Researcher: The target is a FadR/GntR family transcriptional regulator from an unclassified Arthrobacter.

Target sequence: MAMRPDQVSVGLIEMRRMVETGAAALAAKRYTPEQAERMRECIADMKRFHDSGDLDRFVEADIGFHDAVLKASGNPFVRALFAQLGQLLYVTRRETSAVEVIQQHAIDYHQRVLDSILSGDAERSRQAMDEHMDQTNADYERYVRGAKS

Starting minibinder sequence: SRKEQLEDLLEALKIAADAIKAAASSESAGSPVTQYIKEKLKKIMEKLFKIADKIATPDDVDILKEVAKLRKWLKKQ

In silico complex, binder last:
């Protein structure tokens, strides 16, 4: 795929926003204890691999958190949409997560999303994921796109 | 239930359509990246239309109207 990373990330962030905010709202209503534990594990793994400097494992845990939210949504068709992003998501997250402060921001906002889902409040969860998409876009603009200009 | 599956499917179709629209209005709308994303989303929408055809009954009038609107819209994309 001969694409510029900044072009991939911008389009990808907007597509993710459409898919993932709805999924978070559903997850707040539908998650199981096992799915909650999986989401916790993904964040714990992100922290661990951030501390150890293992970028590939960090990116896997980051994507795993989002997949866990989609699974907790209980809508297999919405999860299938997310699955289509596969390699695109990995490549773009690896590039942006090479910027270490972005890793910390992702951990912080994933925790906000998880806390919202565990509260059972669908609208709070939608907002938390939307704010995470805003954070992702802002970090991309500031640390990836801005650094190249 | 079958009704819940149809509702989940319609929701996914609406999301996919919105994602295609968002990609088309981005600053990189004409790029190979945007075409790649649109192609992936179109393929999954086509699969979802087939699933809707298999599980819907004549009693699912409102959902089928929504699906038909999205099917017609997709042909123009």
């Amino acid at each position: 795929m001969a694409m510029r990373p900044d072009q991939v990330s911008v389009g990808l962030i907007e597509m993710r926003r459409m898919v993932e905010t709805g999924a978070a709202a559903l997850a707040a209503k539908r998650y199981t204890p096992e799915q909650a534990e999986r989401m916790r594990e993904c964040i714990a793994d992100m922290k661990r691999f951030h501390d150890s400097g293992d970028l590939d494992r960090f990116v896997e845990a980051d994507i795993g958190f989002h997949d866990a939210v989609l699974k907790a949504s209980g809508n297999p068709f919405v999860r299938a949409l997310f699955a289509q992003l596969g390699q695109l998501l990995y490549v773009t997250r690896r590039e942006t997560s090479a910027v270490e402060v972005i890793q910390q921001h992702a951990i912080d906002y994933h925790q906000r999303v998880l806390d919202s889902i565990l509260s059972g409040d669908a609208e709070r969860s939608r907002q938390a994921m939307d704010e995470h998409m805003d954070q992702t876009n802002a970090d991309y603009e500031r640390y990836v796109r801005g650094a190249k200009s | 239930s079958r009704k819940e599956q149809l509702e989940d499917l319609l929701e996914a179709l609406k999301i996919a359509a919105d994602a295609i629209k968002a990609a088309a209005s981005s600053e990189s709308a004409g790029s190979p990246v945007t075409q790649y994303i649109k192609e992936k989303l179109k393929k999954i929408m086509e699969k979802l239309f087939k699933i809707a055809d298999k599980i819907a009954t004549p009693d699912d009038v409102d959902i089928l109207k929504e699906v038909a609107k999205l099917r017609k819209w997709l042909k123009k994309q």

Modeller: Every structure and binding effect discussed here is computed rather than measured.

Researcher: The binder's Ala22, in its first helix, only grazes the target's Glu14. Is binding impaired by p.Ala22Leu?

Modeller: Yes, severely, according to the prediction. The leucine reaches the target's Glu14, Arg17 and Met18, while the binder's loop residue Ser28 leaves the target's Gln7. Extra contact need not mean a better fit: a bulky side chain here may keep the helix from settling against the target. The starting design remains the current lead.

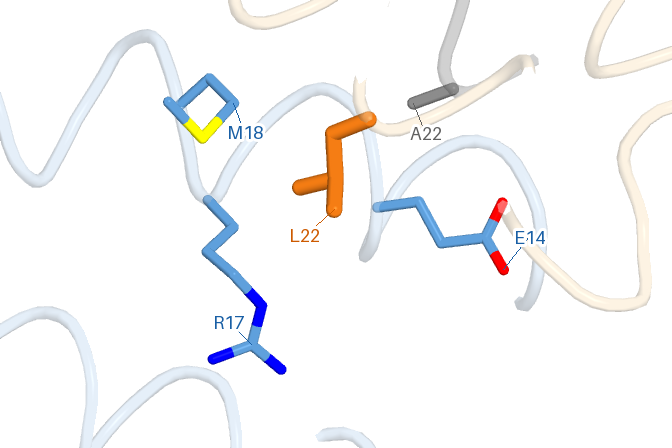
The p.Ala22Leu change beside the target's Glu14, Arg17 and Met18, with the old side chain in gray, the new one in orange and target residues in blue. Only one of the repeated predictions is pictured each time, with dashes for its possible hydrogen bonds; the discussion ignores those that don't recur across predictions.

Researcher: Ala12, also in the binder's first helix, rests against the target's Phe77 and Val78. Would ordering p.Ala12Leu give me a better binder than I have now?

Modeller: No, the prediction is a far worse binder. The mutant cannot be placed on the target with confidence, so its contacts are unknown. Alanine's methyl group probably fills the available space already, leaving no room for leucine.

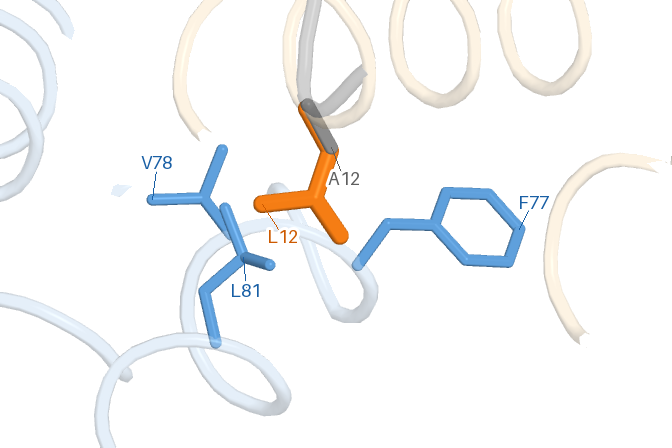
The p.Ala12Leu mutant laid onto the earlier design's pose, near the target's Phe77, Val78 and Leu81.

Researcher: Ala23, in the same helix, has no consistent contact with the target. I claim that p.Ala23Leu and the current lead bind about equally. True or false?

Modeller: False; the mutant is predicted to bind better. Leu23 lies against the target's Gly11. Glycine has no side chain, so it likely leaves a hollow in the target helix that leucine can fill. The binder's Ala22 also gains contact with the target's Met18, and its Ile37 with Leu12, while its Ser28 shifts from Gln7 to Val10. This mutant becomes the current lead.

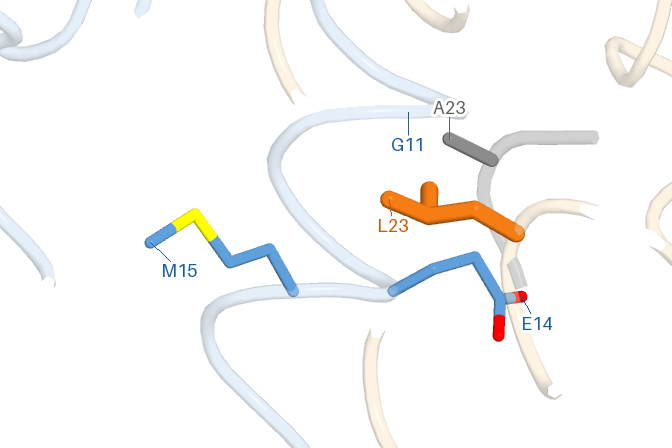
The p.Ala23Leu change with the target's Gly11, Glu14 and Met15.

Researcher: The binder's Asp18, in the first helix, leans on the target's Met18. Can I order p.Asp18Val without worrying about losing binding?

Modeller: No, predicted binding drops. Valine still touches that methionine, and the binder's Tyr36 gains the target's Leu88. However, the binder's Ser28 loses Val10, and its Lys40 loses a hydrogen bond to Gln84. Valine branches close to the backbone, which suits helices poorly and may disturb the fit. Asp18 stays.

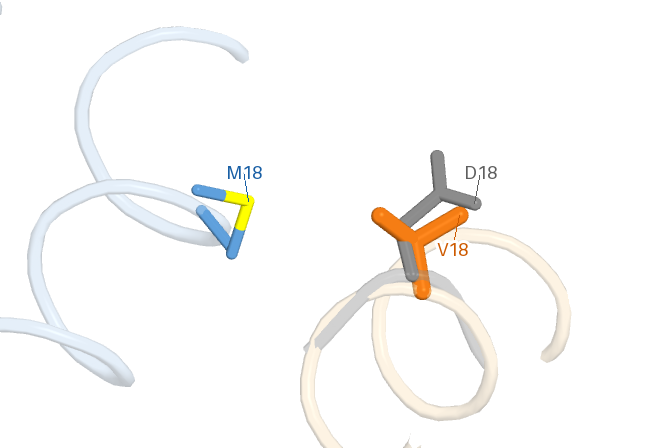
The p.Asp18Val change next to the target's Met18.

Researcher: Ile15, midway along the binder's first helix, contacts the target's Val19 and Leu81. Does p.Ile15Met impair binding?

Modeller: Not at all; modelled binding is enhanced. The methionine keeps the target's Val19 and trades Leu81 for Gly22 and Val78, while the binder's Ala19 picks up the target's Met15. A longer, unbranched hydrophobic chain can probably reach the space over Gly22 more easily than isoleucine. The current lead now carries p.Ala23Leu + p.Ile15Met.

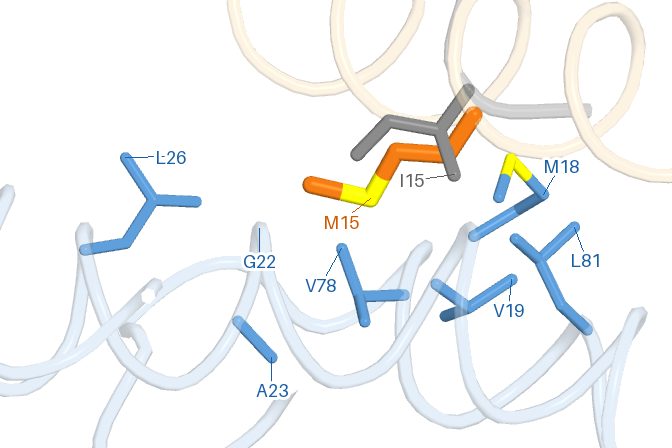
The p.Ile15Met change among the target's Met18, Val19, Gly22, Ala23, Leu26, Val78 and Leu81.

Researcher: Gln5, near the start of the binder's first helix, just brushes the target's Phe77. Would p.Gln5Lys give me a better binder?

Modeller: No, an equivalent one is predicted. Lysine makes fuller contact with Phe77, presumably through its hydrocarbon stem, but a contact at the rim of the interface seems to add little. The current lead is unchanged.

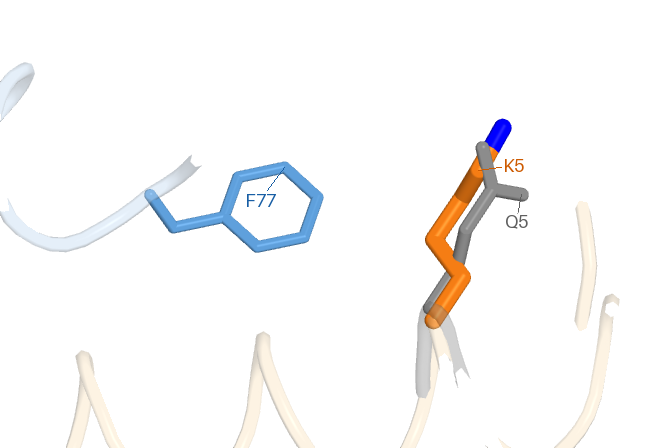
The p.Gln5Lys change beside the target's Phe77.

Researcher: In the current lead, the binder's Ala22 sits against the target's Met18. My claim is that p.Ala22Ser binds about as well. True or false?

Modeller: True, the predictions are about equal. Serine keeps that contact. In the binder's second helix, Ile37 gains the target's Gly11 and Tyr36 loses Leu85. Given the earlier result with leucine, small size appears to matter more here than polarity. Ala22 is retained.

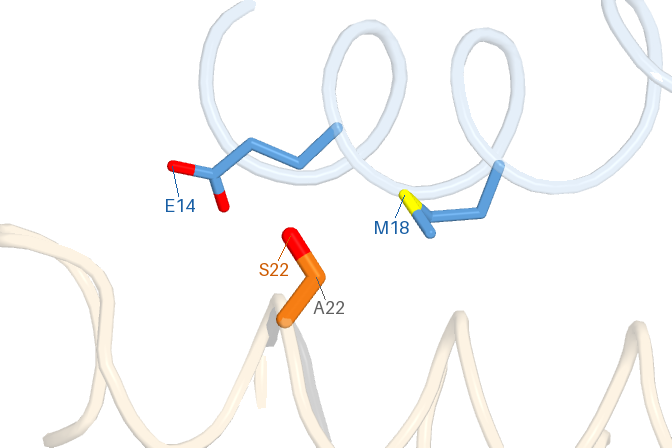
The p.Ala22Ser change with the target's Glu14 and Met18.

Researcher: Ala24, late in the binder's first helix, makes no lasting contact with the target. Can I order p.Ala24Lys without losing binding?

Modeller: Yes, predicted binding holds steady. Lysine finds no regular partner either, so it probably points into solvent, where length and charge are easily accommodated. With nothing gained, the change is not carried forward.

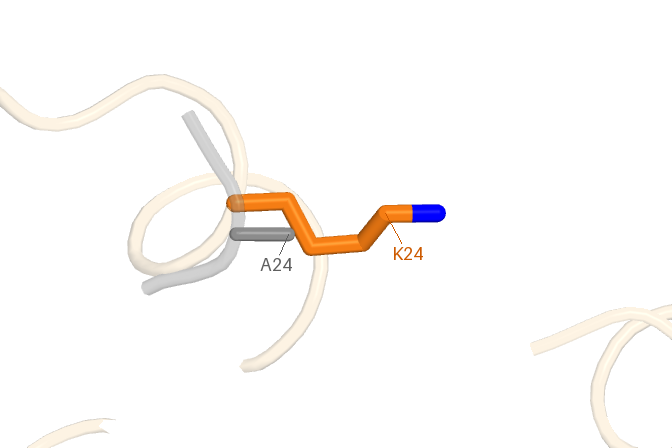
The p.Ala24Lys change, with no target residue close enough to draw.

Researcher: Lys43, in the binder's second helix, has no stable contact with the target. Is binding impaired by p.Lys43Glu?

Modeller: No, it is preserved in the prediction. Glutamate also stays clear of the target, which likely explains why reversing the charge matters so little. The current lead keeps its lysine.

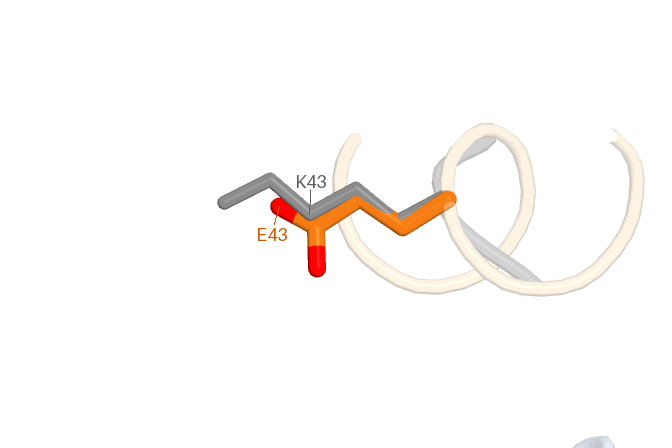
The p.Lys43Glu change, with no target residue near enough to show.

Researcher: Ile37, in the binder's second helix, nestles against the target's Leu12, Met15 and Leu88. Would ordering p.Ile37Asn get me a better binder?

Modeller: No, a much worse one is expected, and the mutant has no reliable modelled position on the target. Asparagine would put a polar amide into a hydrophobic patch, probably giving up hydrogen bonds to water with nothing to replace them. Ile37 stays.

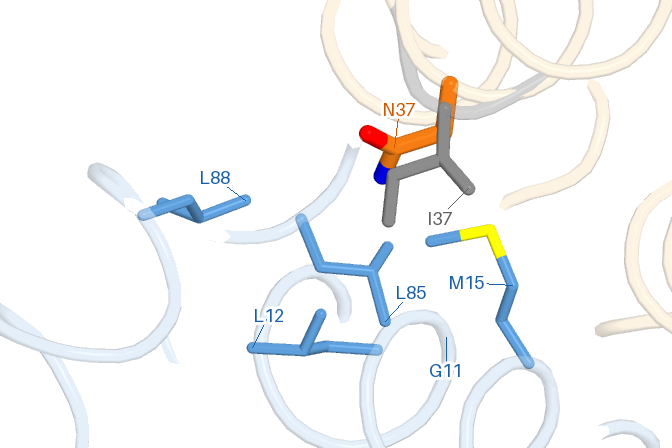
The p.Ile37Asn change with the target's Gly11, Leu12, Met15, Leu85 and Leu88.

Researcher: Lys47, further along that binder helix, does not regularly touch the target. True or false: p.Lys47Glu and the current lead bind about equally?

Modeller: True, as far as the prediction goes. Glutamate has no consistent target partner, and although the binder's Leu41 gains contact with the target's Leu81, no benefit follows. This looks like another exposed position that accepts either charge. The change is not adopted.

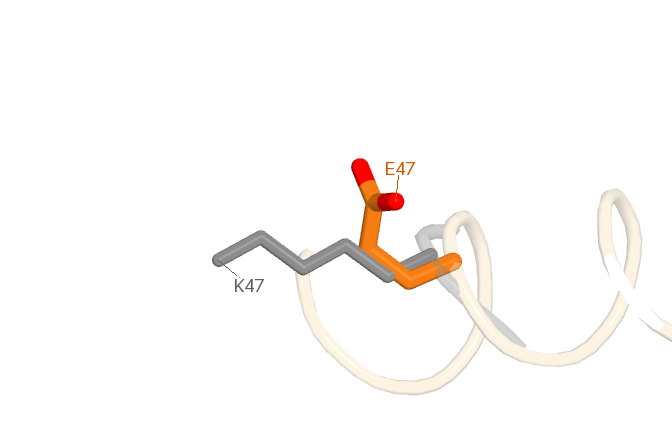
The p.Lys47Glu change, with no target residue within drawing range.

Researcher: Leu9, in the binder's first helix, lies against the target's Phe77. Can I order p.Leu9Met without worrying about binding?

Modeller: Yes, binding is expected to stay level. Methionine keeps the Phe77 contact, though the binder's Ile37 loses the target's Leu88 and its Ile44 loses Ala80. A flexible hydrophobic chain of similar volume seems an adequate substitute. The current lead keeps Leu9.

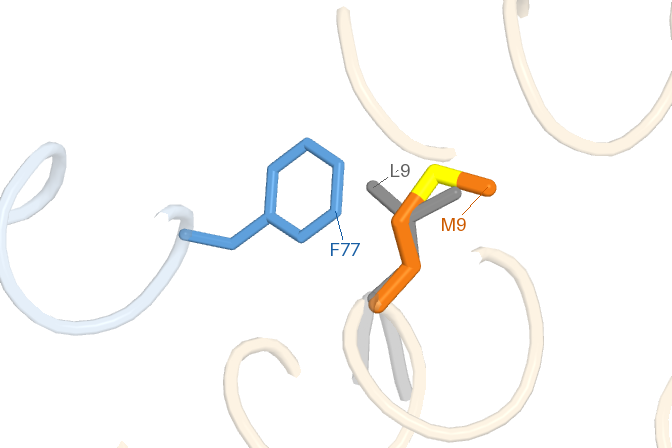
The p.Leu9Met change against the target's Phe77.

Researcher: Glu11, in the binder's first helix, touches the target's Leu26, forms a salt bridge with Arg30 and hydrogen-bonds to Asn75. Does p.Glu11Met impair binding?

Modeller: No, predicted binding is preserved. Methionine keeps Leu26 but loses both polar interactions. The target's Leu88 also swaps the binder's Ile37 for Tyr36, and the binder's Leu41 gains Leu81. The polar links may be worth little because water competes for these groups. Glu11 stays, since nothing improves.

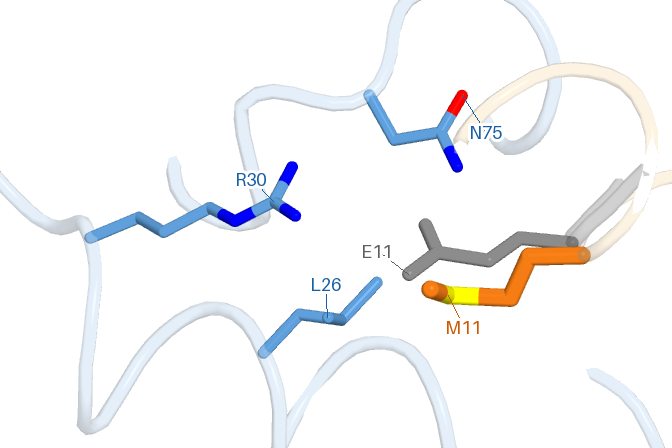
The p.Glu11Met change with the target's Leu26, Arg30 and Asn75.

Researcher: Back at the binder's Leu9, which contacts the target's Phe77, would p.Leu9Phe give me a better binder than I have now?

Modeller: No, the computed outcome is far worse. The new ring still meets Phe77, while the binder's Leu41 gains the target's Leu81 and its Ile44 loses Ala80. Those small shifts don't explain so large a drop. Since leucine and methionine both fit, a broad, rigid ring may be too hard to accommodate. The current lead stands.

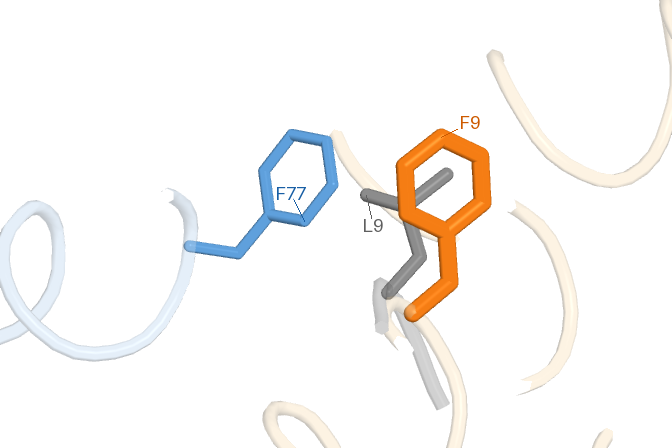
The p.Leu9Phe change beside the target's Phe77.

Researcher: Take the binder's Glu11 again, with its links to the target's Leu26, Arg30 and Asn75. I claim p.Glu11Asp binds about as well as the current lead. True or false?

Modeller: True, the two are predicted to be about equal. The shorter aspartate loses Leu26 and Arg30 and only skims Asn75, while the binder's Pro32 picks up the target's Met1. Together with the methionine result, this suggests that glutamate's contacts here are dispensable. The change offers no gain and is left out.

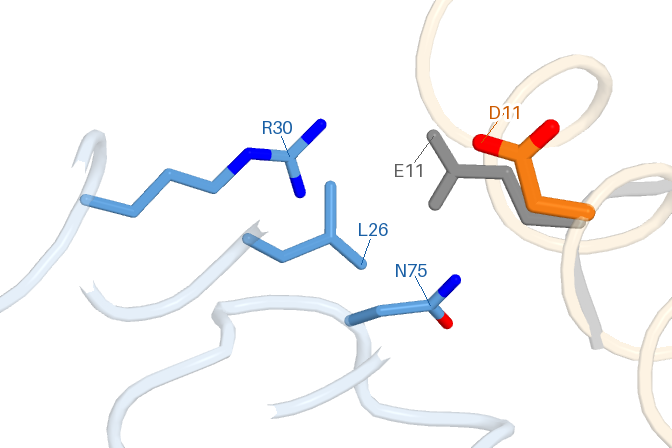
The p.Glu11Asp change near the target's Leu26, Arg30 and Asn75.

Researcher: The binder's Ile37 contacts the target's Leu12, Met15 and Leu88. Can I order p.Ile37Leu without fear of losing binding?

Modeller: Yes, modelled binding holds steady. Leucine keeps Leu12 and Met15 and exchanges Leu88 for Leu85. The binder's Lys40 moves its hydrogen bond from the target's Gln84 to the backbone of Ala83, and its Ile44 loses Ala80. Set against asparagine, this suggests the patch needs hydrophobic bulk but allows different branching. The current lead keeps isoleucine.

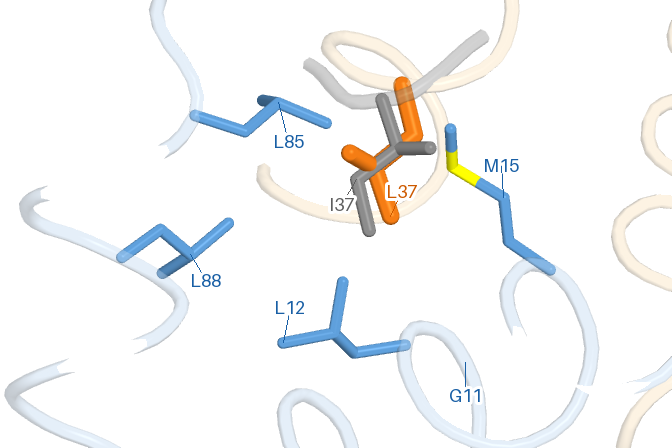
The p.Ile37Leu change among the target's Gly11, Leu12, Met15, Leu85 and Leu88.

Researcher: The binder's Gln5 has only a glancing contact with the target's Phe77. Is binding impaired by p.Gln5Met?

Modeller: No, the prediction has it preserved. Methionine settles against Phe77, as lysine does, again without benefit. This position seems too peripheral for its chemistry to count for much, and Gln5 stays.

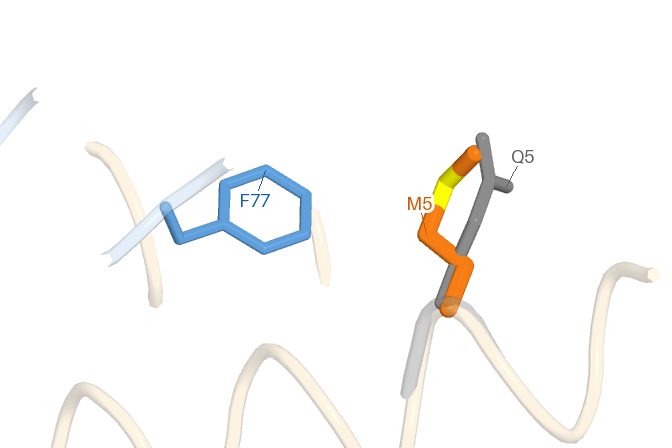
The p.Gln5Met change next to the target's Phe77.

Researcher: Which design is best overall?

Modeller: The one carrying p.Ala23Leu + p.Ile15Met. It is predicted to bind far better than the starting design, and its interface is modelled with confidence.

Final sequence: SRKEQLEDLLEALKMAADAIKALASSESAGSPVTQYIKEKLKKIMEKLFKIADKIATPDDVDILKEVAKLRKWLKKQ

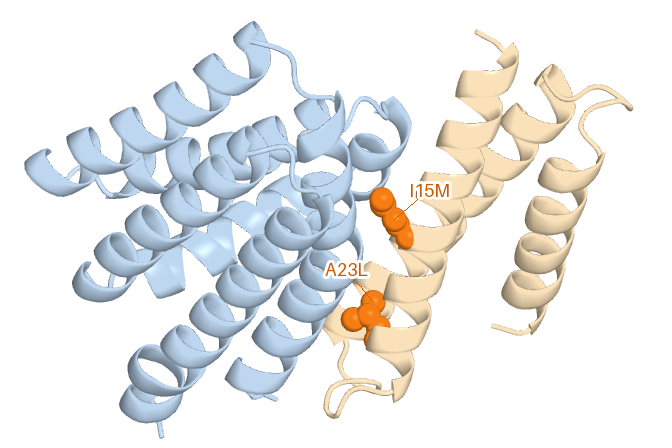
The whole final complex, with the target in pale blue, the binder in pale orange and the side chains that differ from the start as orange spheres.

Researcher: What does this target want from a binder?

Modeller: The predictions favor two helices presenting hydrophobic side chains sized to the target's surface. Both gains come from reaching a target glycine: the binder's Leu23 covers Gly11, and its flexible Met15 extends to Gly22 while touching Val19 and Val78. Binder position 37 needs a hydrophobic residue, such as isoleucine or leucine, against the target's Leu12 and Met15. Position 9 suits leucine or methionine against the target's Phe77.

The predictions also favor keeping the binder's close approaches small, with alanine at 12 and alanine or serine at 22. They argue against leucine at either position, phenylalanine at 9, valine in place of Asp18 and asparagine at 37. Binder positions 5, 11, 24, 43 and 47 tolerate the changes tried, so well-fitted hydrophobic packing appears to matter more than charge at those sites or the salt bridge from the binder's Glu11 to the target's Arg30.